# Tuning an antibody Fv against a stress-response A/B barrel protein

The target was a stress-response A/B barrel domain-containing protein from Rhodospirillales.

Target sequence (residues named without a prefix): MAKIAHIVLLGWTAAATDAQQQTCADALAALVGRIPGLVSYSGGPQMSPEPAGSGIDFGFTMIFADAAARDAYLPHPEHQRVIHEAIAPILRTVQVLDYALAD

Starting Fv (heavy chain H: and light chain L:, each numbered sequentially): VH: EVQLQQSGAELVKPGASVKLSCKASGYTFTSHAIHWVKQRPGQGLEWIGLIAPLLDVAYYNEKFKTRATLTVDKSSSTAYMQLSSLTSEDSAVYYCARNRGQNVLDLLDVWGTGTTVTVSS VL: QIVLTQSPALMAASPGEKVTITCSVSSSISTDDLHWYQQKSETSPKPWIYGTSNLVSGVPIRFSGSGSGTSYSLTISSLEAEDAATYYCQQDEDQSPTFGGGTKLEIK

Structure prediction before any mutation:
Amino acid sequence: MAKIAHIVLLGWTAAATDAQQQTCADALAALVGRIPGLVSYSGGPQMSPEPAGSGIDFGFTMIFADAAARDAYLPHPEHQRVIHEAIAPILRTVQVLDYALAD
Amino acid sequence: EVQLQQSGAELVKPGASVKLSCKASGYTFTSHAIHWVKQRPGQGLEWIGLIAPLLDVAYYNEKFKTRATLTVDKSSSTAYMQLSSLTSEDSAVYYCARNRGQNVLDLLDVWGTGTTVTVSS
Amino acid sequence: QIVLTQSPALMAASPGEKVTITCSVSSSISTDDLHWYQQKSETSPKPWIYGTSNLVSGVPIRFSGSGSGTSYSLTISSLEAEDAATYYCQQDEDQSPTFGGGTKLEIK
């Protein structure tokens, strides 16, 4: 079963505070160990010198043990809590890319 | 071709509720938010709210927040708006409109044909 | 809530004239967050200009948009009969988008 990379790019509203952004980053990182089959997490604020007009302020990569683990994560109560409590209040954009990792 | 097909005209009594539908086709439903907009006869456009199907998150104009409920059915690519406690002020055309791109706040690039709601005394 | 005030509410002009419609915003917004829609009688609104100055595909080049901060405008350099419509500005600076009251443009 191939591992799955789940890559998410987030943009915030102009009113999003540093504290709100940090809370979101911390809440996402804390999902490791709470979500079955979530193997690893890495994420951070935008720091590329290349983005012009991208609107992307934060990005993360989650690696799942397989597609079934990724599928179970999407509706998972802990993930949903992070969405509604930390992400939604400051969200302007979200983009998602999933792909299978080569063994 | 991207289309938003809205449900047919509604005639309702004061105090009732109505649930309007907006069926999307021609694009990946979960990739775009759906906004709802009210237009009274001879009047301007008024934003009611939006729903982001990918995250199943809704945002509302405070004026409508206690009476409007936005939902989606991903399996049928359909967005719904329920409006309760109707008064004559709610007699209007209601549009659904697609948000461009994957932002929840962007140009409304595709509009439905509108559903006329008439609240009769 | 950010309030948009359009001026004039109603105007008439002759073919070939330059027309300018204004949209005043109650607090400063990013130019990326101001859009315009065209609506003709008995039809749904159409996207027309986005991010202040970018024409939606298919919009005639006689249309232009400009502005910053709290003051925005839509200009038609040489009015055509088909431009008769109501024009609405919209802001989406925050999670509570609002529309202007509209400017109805008629042909003399």

All structures and binding outcomes described here were computed, and none was measured.

## 1. H:Val104Glu

The verdict on H:Val104Glu was far weaker predicted binding than the starting design. In CDR-H3, H:Val104 had rested against the target's Leu91 and Arg92 and formed a main-chain hydrogen bond with Arg92. With glutamate, the complex could not be modelled reliably.

An acid beside an arginine can look attractive, but Arg92 already had salt bridges to L:Asp33 and L:Asp92. The substitution probably traded useful nonpolar contact for a charge that was costly to bury. The starting design remained the current lead.

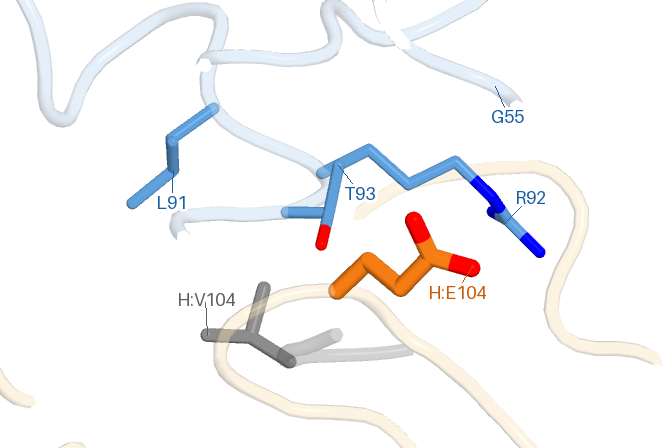
H:Val104Glu overlaid on the earlier pose, with the old side chain in gray, the new one in orange, and target residues Gly55, Leu91, Arg92 and Thr93 in blue. These views use one predicted model apiece and draw its polar contacts as dashes; the description keeps to bonds found in a majority of the models.

## 2. H:Gln102His, L:Glu93Asp and L:Pro97Ala

Together, H:Gln102His, L:Glu93Asp and L:Pro97Ala likely made a better binder than the current lead. In CDR-H3, H:Gln102 had simply leaned on the target's Gln95. Histidine kept that contact, hydrogen-bonded to Gln95, and used its backbone to bond with Thr93. In CDR-L3, L:Glu93 had grazed Ala14 and Arg92, whereas aspartate made no lasting contact. Position L:97 stayed clear of the target.

The neighbors shifted too. H:Asn103 gained a hydrogen bond to Arg92, and L:Asp94 settled against Thr13 and bonded to the Ala14 backbone. Meanwhile, H:Val57 lost its packing with His84, H:Asn103 its packing with Thr93, and H:Leu105 its backbone bond to Arg92. The new hydrogen bonds may have outweighed these losses, but no single substitution could be credited. All three were carried forward.

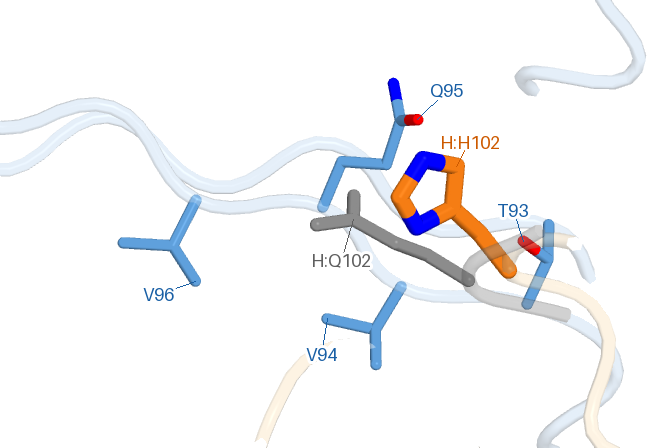
H:Gln102His beside target residues Thr93, Val94, Gln95 and Val96.

## 3. H:Leu107Tyr

H:Leu107Tyr probably left the Fv binding much less tightly. The leucine, in CDR-H3, had no persistent contact with the target, yet the tyrosine mutant yielded no trustworthy binding pose. Lost contacts could not explain this. The larger ring may have disturbed the loop that presented H:His102 through H:Val104 to the target. Leucine stayed.

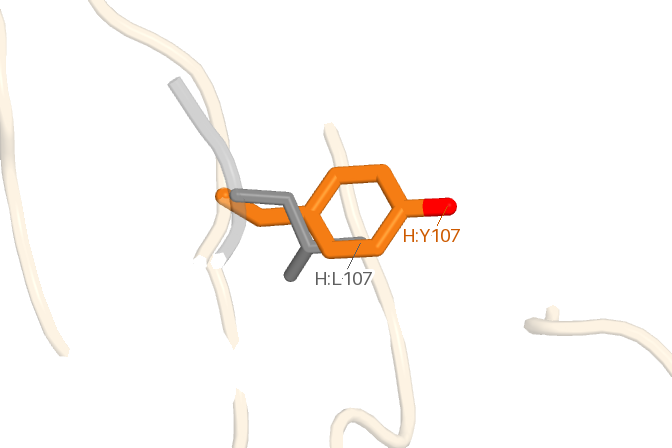
H:Leu107Tyr overlaid on the earlier pose, with no target residue near enough to draw.

## 4. L:Asp32Ser

For L:Asp32Ser, the prediction was stronger binding. Neither residue at this CDR-L1 position engaged the target steadily, although H:Val104 gained packing against Leu91 in the mutant. The effect was presumably indirect: removing a charge from an acid-rich part of the light chain may have helped the nearby loops settle. This mutant became the current lead.

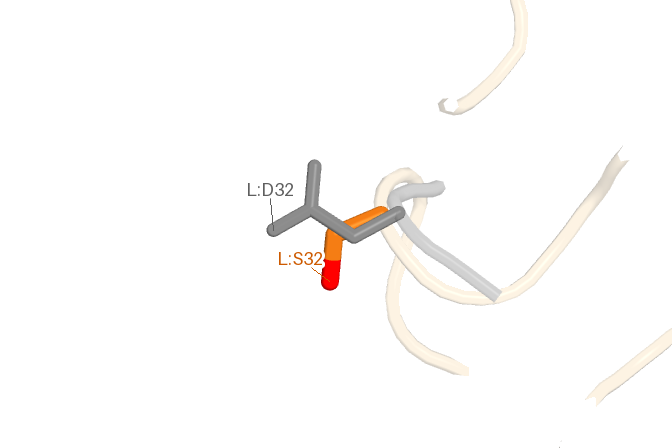
L:Asp32Ser, with no target residue close enough to appear.

## 5. H:His32Arg

H:His32Arg likely made a far poorer binder than the current lead. The CDR-H1 histidine had made no stable target contact, but with arginine the Fv could not be placed with confidence. The contacts offered no explanation, though a long, charged side chain might have upset the packing between the heavy-chain loops. The substitution was dropped.

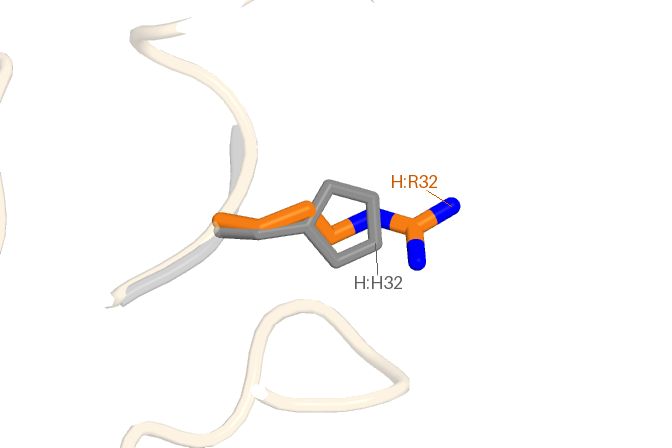
H:His32Arg superimposed on the earlier pose, with no target residue in drawing range.

## 6. H:Leu55Gln, H:Tyr59Trp and H:His102Asn

The combination of H:Leu55Gln, H:Tyr59Trp and H:His102Asn probably loosened binding. In CDR-H2, H:Leu55 had touched both Ile83 and Val94, while glutamine reached only Ile83. Tryptophan at H:59 preserved the tyrosine's hydrogen bond to the Ala88 backbone and added packing with Ala88 and Leu91. Asparagine at H:102 kept the backbone bond to Thr93 and the contact with Gln95.

Elsewhere, H:Leu54 came away from Val94, H:Val57 came away from Ala88, and H:Asn103 lost its bond to Arg92. A poorer fit of CDR-H2 on this nonpolar surface was a plausible cause, although the three substitutions could not be separated. None was kept.

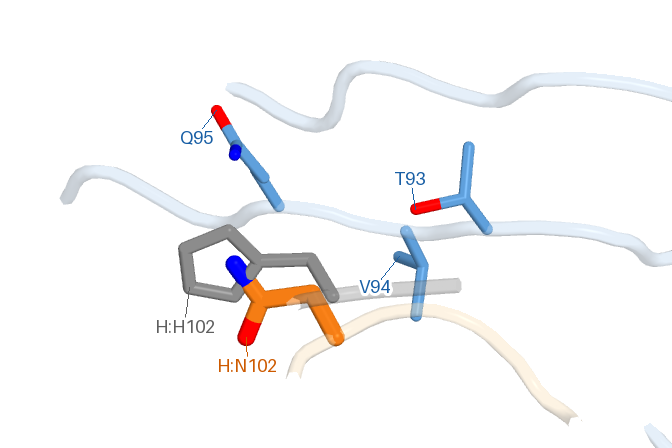
H:His102Asn with target residues Thr93, Val94 and Gln95.

## 7. H:Arg100Phe

With H:Arg100Phe, modelled binding fell sharply. Neither arginine nor phenylalanine at this CDR-H3 position held any steady contact with the target, so the cause was not evident at the interface. A rigid aromatic ring may have fitted badly near the base of the loop. The current lead was unchanged.

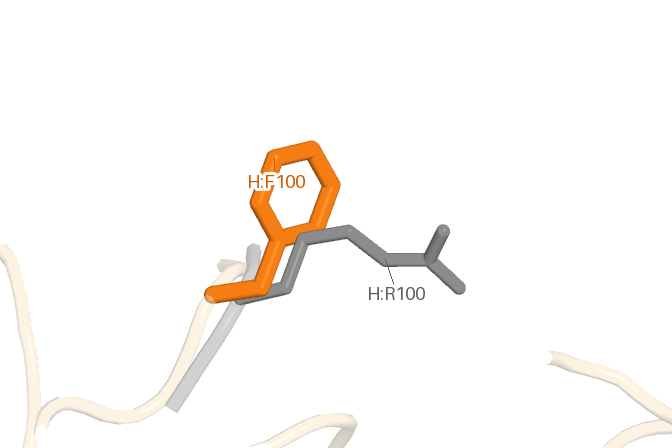
H:Arg100Phe, with no target residue near enough to show.

## 8. H:Leu55Pro, H:Asp56Pro and H:Tyr59Gly

H:Leu55Pro, H:Asp56Pro and H:Tyr59Gly together likely gave a much weaker binder. All three sites had contributed to the CDR-H2 interface: H:Leu55 lay against Ile83 and Val94, the H:Asp56 backbone bonded to His84, and H:Tyr59 bonded to the Ala88 backbone. No dependable pose emerged for the mutant.

Proline restricts the main chain and lacks an amide hydrogen, while glycine removes the side chain altogether. The combination could therefore have both reshaped the loop and stripped its contacts. It was discarded.

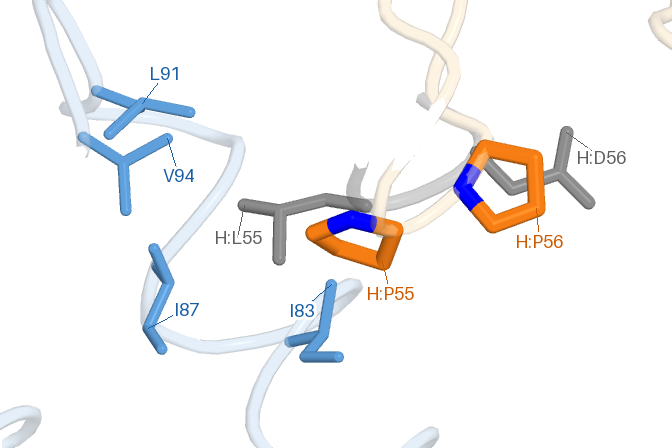
H:Leu55Pro and H:Asp56Pro overlaid on the earlier pose, near target residues Ile83, Ile87, Leu91 and Val94.

## 9. H:Leu54Lys, H:Val57Ile and L:Gln95Ser

Combining H:Leu54Lys, H:Val57Ile and L:Gln95Ser probably weakened binding greatly. H:Leu54 had sat against Val94, and H:Val57 against Ala88. In CDR-L3, L:Gln95 had touched Thr13 while hydrogen-bonding to the backbones of Ala88 and Leu91. The mutant's placement was too uncertain to assign new contacts.

Lysine brought charge to a nonpolar contact, isoleucine added bulk, and serine was probably too short to reproduce the glutamine's bonds. Any of these could have contributed, and none was carried forward.

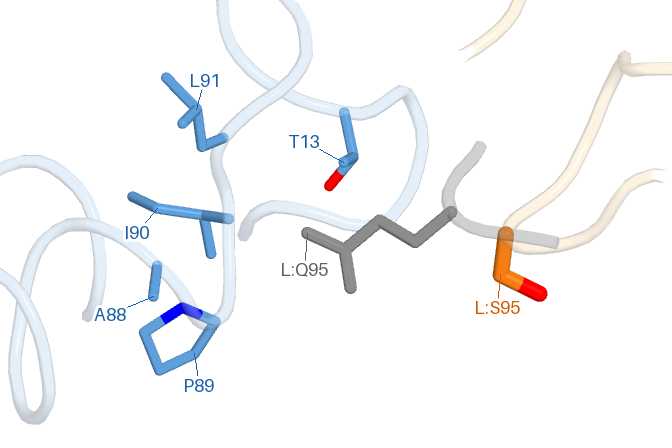
L:Gln95Ser overlaid on the earlier pose, with target residues Thr13, Ala88, Pro89, Ile90 and Leu91.

## 10. H:Leu55Ala, H:Val104Ser and L:Gln95Asp

The mutant with H:Leu55Ala, H:Val104Ser and L:Gln95Asp was predicted to bind far worse. It had no credible pose, so the chemistry could only be judged from the old contacts. Alanine offered less surface to Ile83 and Val94, and serine put a polar group where valine had met Leu91 and Arg92. Aspartate, unlike glutamine, could not donate side-chain hydrogen bonds to backbone carbonyls in the Ala88–Leu91 loop. The blame could not be apportioned, and the current lead stood.

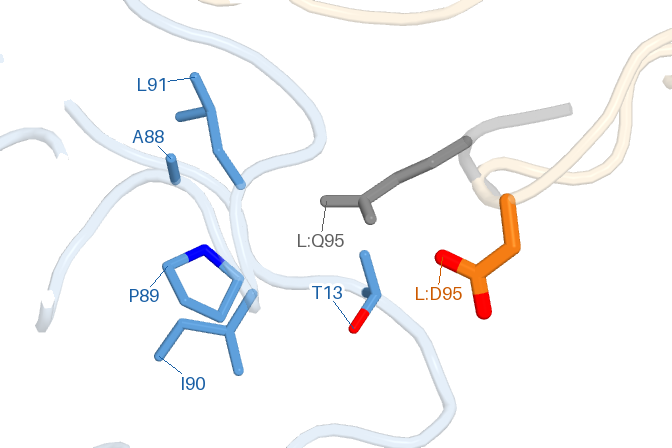
L:Gln95Asp superimposed on the earlier pose, beside target residues Thr13 and Ala88 through Leu91.

## 11. L:Gln95Tyr

L:Gln95Tyr alone likely produced a far poorer binder. The glutamine's contact with Thr13 and its bonds to the Ala88 and Leu91 backbones gave way to an unreliable model of the complex. This mutant isolated the position, suggesting that the target loop needed a slender amide with the right reach, which a bulky phenol could not imitate. That reading also fitted the serine and aspartate mutants. Glutamine was retained.

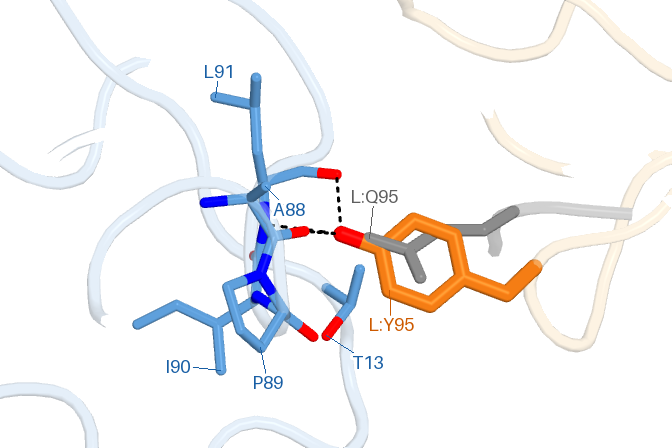
L:Gln95Tyr with target residues Thr13, Ala88, Pro89, Ile90 and Leu91.

## 12. H:Leu55Ile

H:Leu55Ile probably left binding about as tight as before. Leucine had nestled against Ile83 and Val94, whereas isoleucine only brushed Gln80, Ile83, His84 and Leu91. Similar size and nonpolar character may have mattered more here than the exact contacts. With no clear gain, the current lead kept leucine.

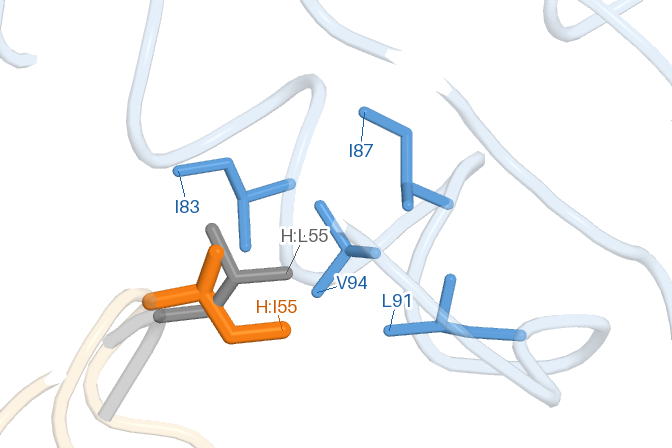
H:Leu55Ile among target residues Ile83, Ile87, Leu91 and Val94.

## 13. H:Ala52Leu

The result for H:Ala52Leu was tighter predicted binding. Alanine at this CDR-H2 position had not engaged the target, while leucine reached just far enough to graze Leu91. H:Asn103 lost its hydrogen bond to Arg92.

So faint a new contact explained the gain only in part. Leucine may have filled spare room at a nonpolar part of the interface or steadied its own loop. The mutant became the current lead.

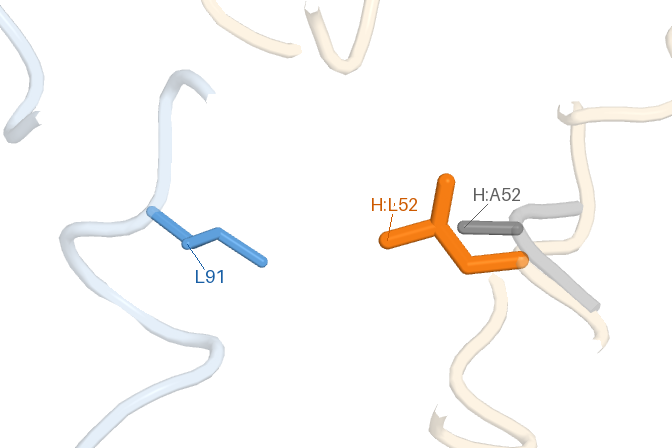
H:Ala52Leu next to target residue Leu91.

## 14. H:Arg100Leu

H:Arg100Leu was likely on par with the current lead. Like arginine, leucine made no sustained target contact. The positive charge therefore seemed dispensable, and phenylalanine's penalty more plausibly came from its size or shape, although it had been tested in an earlier lead. Arginine stayed.

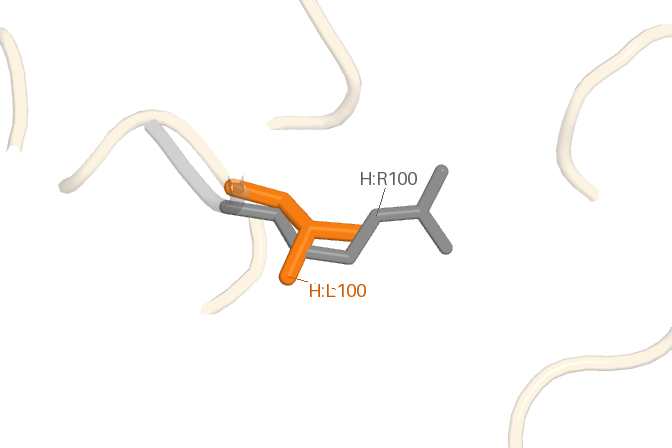
H:Arg100Leu, with no target residue close enough to draw.

## 15. H:His102Lys

H:His102Lys probably bound just as tightly as the current lead. Lysine preserved both the backbone hydrogen bond to Thr93 and the packing against Gln95, as asparagine had done. Since that bond came from the binder's main chain, the position could plausibly accept several polar side chains. Histidine was kept.

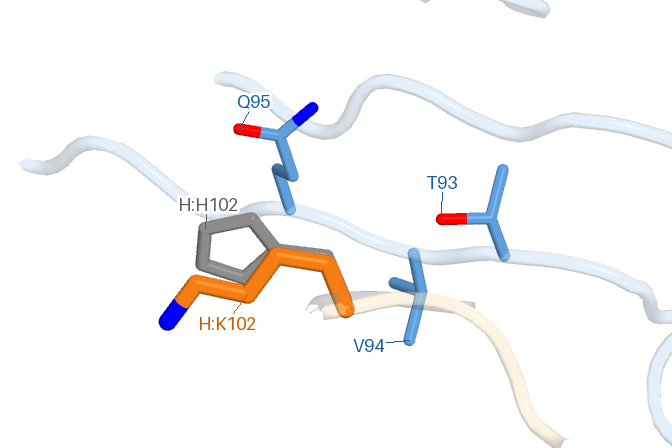
H:His102Lys alongside target residues Thr93, Val94 and Gln95.

## 16. L:Ser32Gly

For L:Ser32Gly, computed binding was about the same. Neither residue made a lasting target contact, though L:Gln95 lost a hydrogen bond to the Pro89 backbone. Glycine's similar showing suggested that the earlier gain at L:32 came from removing aspartate rather than from adding a hydroxyl. Serine remained.

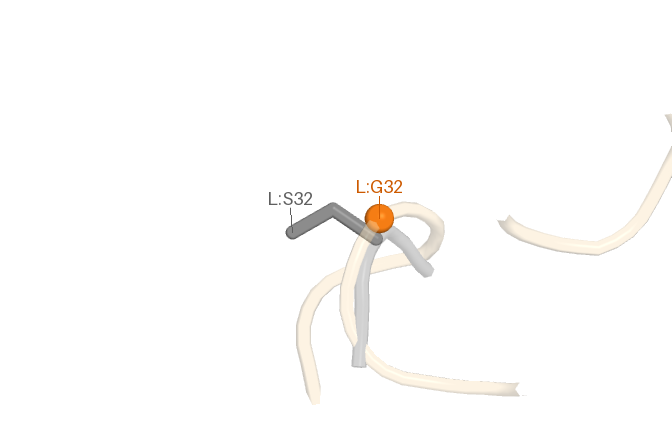
L:Ser32Gly, with no target residue within drawing range.

## 17. H:Asp56Thr

H:Asp56Thr likely gave a binder comparable to the current lead. The aspartate's backbone had hydrogen-bonded to His84, but threonine only skimmed that residue, and H:Val57 also lost its packing there. These contacts with His84 apparently contributed little, or their loss was offset in ways the contacts did not show. The substitution was not adopted.

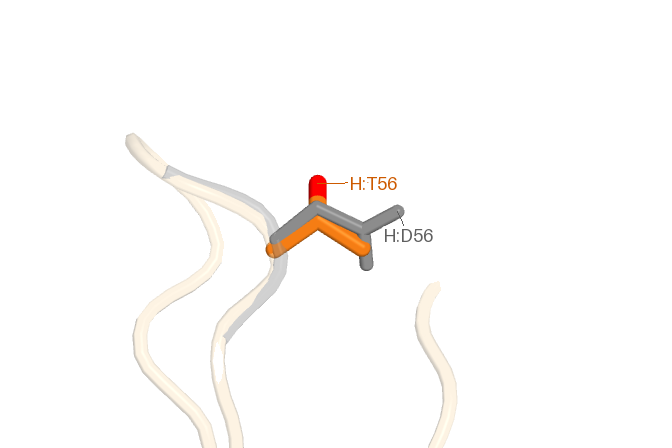
H:Asp56Thr, with no target residue near enough to be shown.

## The final design

The best design overall was mutant 13, carrying H:Ala52Leu, H:Gln102His, L:Asp32Ser, L:Glu93Asp and L:Pro97Ala. It was predicted to bind far better than the starting Fv, and its interface was modelled with confidence.

Final sequence: VH: EVQLQQSGAELVKPGASVKLSCKASGYTFTSHAIHWVKQRPGQGLEWIGLILPLLDVAYYNEKFKTRATLTVDKSSSTAYMQLSSLTSEDSAVYYCARNRGHNVLDLLDVWGTGTTVTVSS VL: QIVLTQSPALMAASPGEKVTITCSVSSSISTSDLHWYQQKSETSPKPWIYGTSNLVSGVPIRFSGSGSGTSYSLTISSLEAEDAATYYCQQDDDQSATFGGGTKLEIK

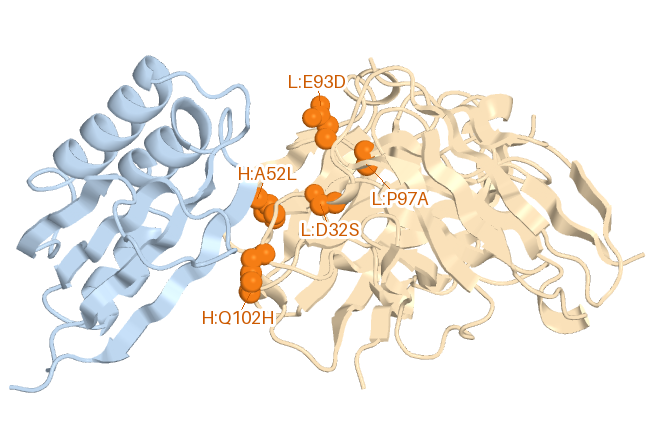
The whole final complex, with the target in pale blue, the binder in pale orange, and side chains that differ from the start as orange spheres.

## What this target wants from a binder

The predictions favored a largely nonpolar CDR-H2. H:Leu54 covered Val94 and Val96, H:Leu55 met the helix at Ile83, and H:Val57 lay against His84 and Ala88. H:Tyr59 added a hydrogen bond to the Ala88 backbone. Leucine was preferred to alanine at H:52, while isoleucine at H:55 and threonine at H:56 were tolerated.

Along the target's Arg92–Gln95 strand, the models favored main-chain hydrogen bonds from H:102 and H:104, supported by H:Asn103 bonding to Thr93. Histidine or lysine served at H:102, while H:104 appeared to need a compact nonpolar side chain such as valine against Leu91 and Arg92.

In the light chain, the predictions favored keeping the amide of L:Gln95, which touched Thr13 and bonded to the backbones of Ala88, Pro89 and Leu91. Beside it, L:Asp94 bonded to the Ala14 backbone and formed a salt bridge with Arg92. A small, uncharged residue suited L:32.

The predictions disfavored glutamate at H:104, tyrosine at L:95, and combinations that put prolines, charge or smaller side chains into the nonpolar CDR-H2 contacts. They also argued against aromatic rings at H:100 and H:107 and arginine at H:32, where substitutions were costly even though the original residues had no steady contact with the target.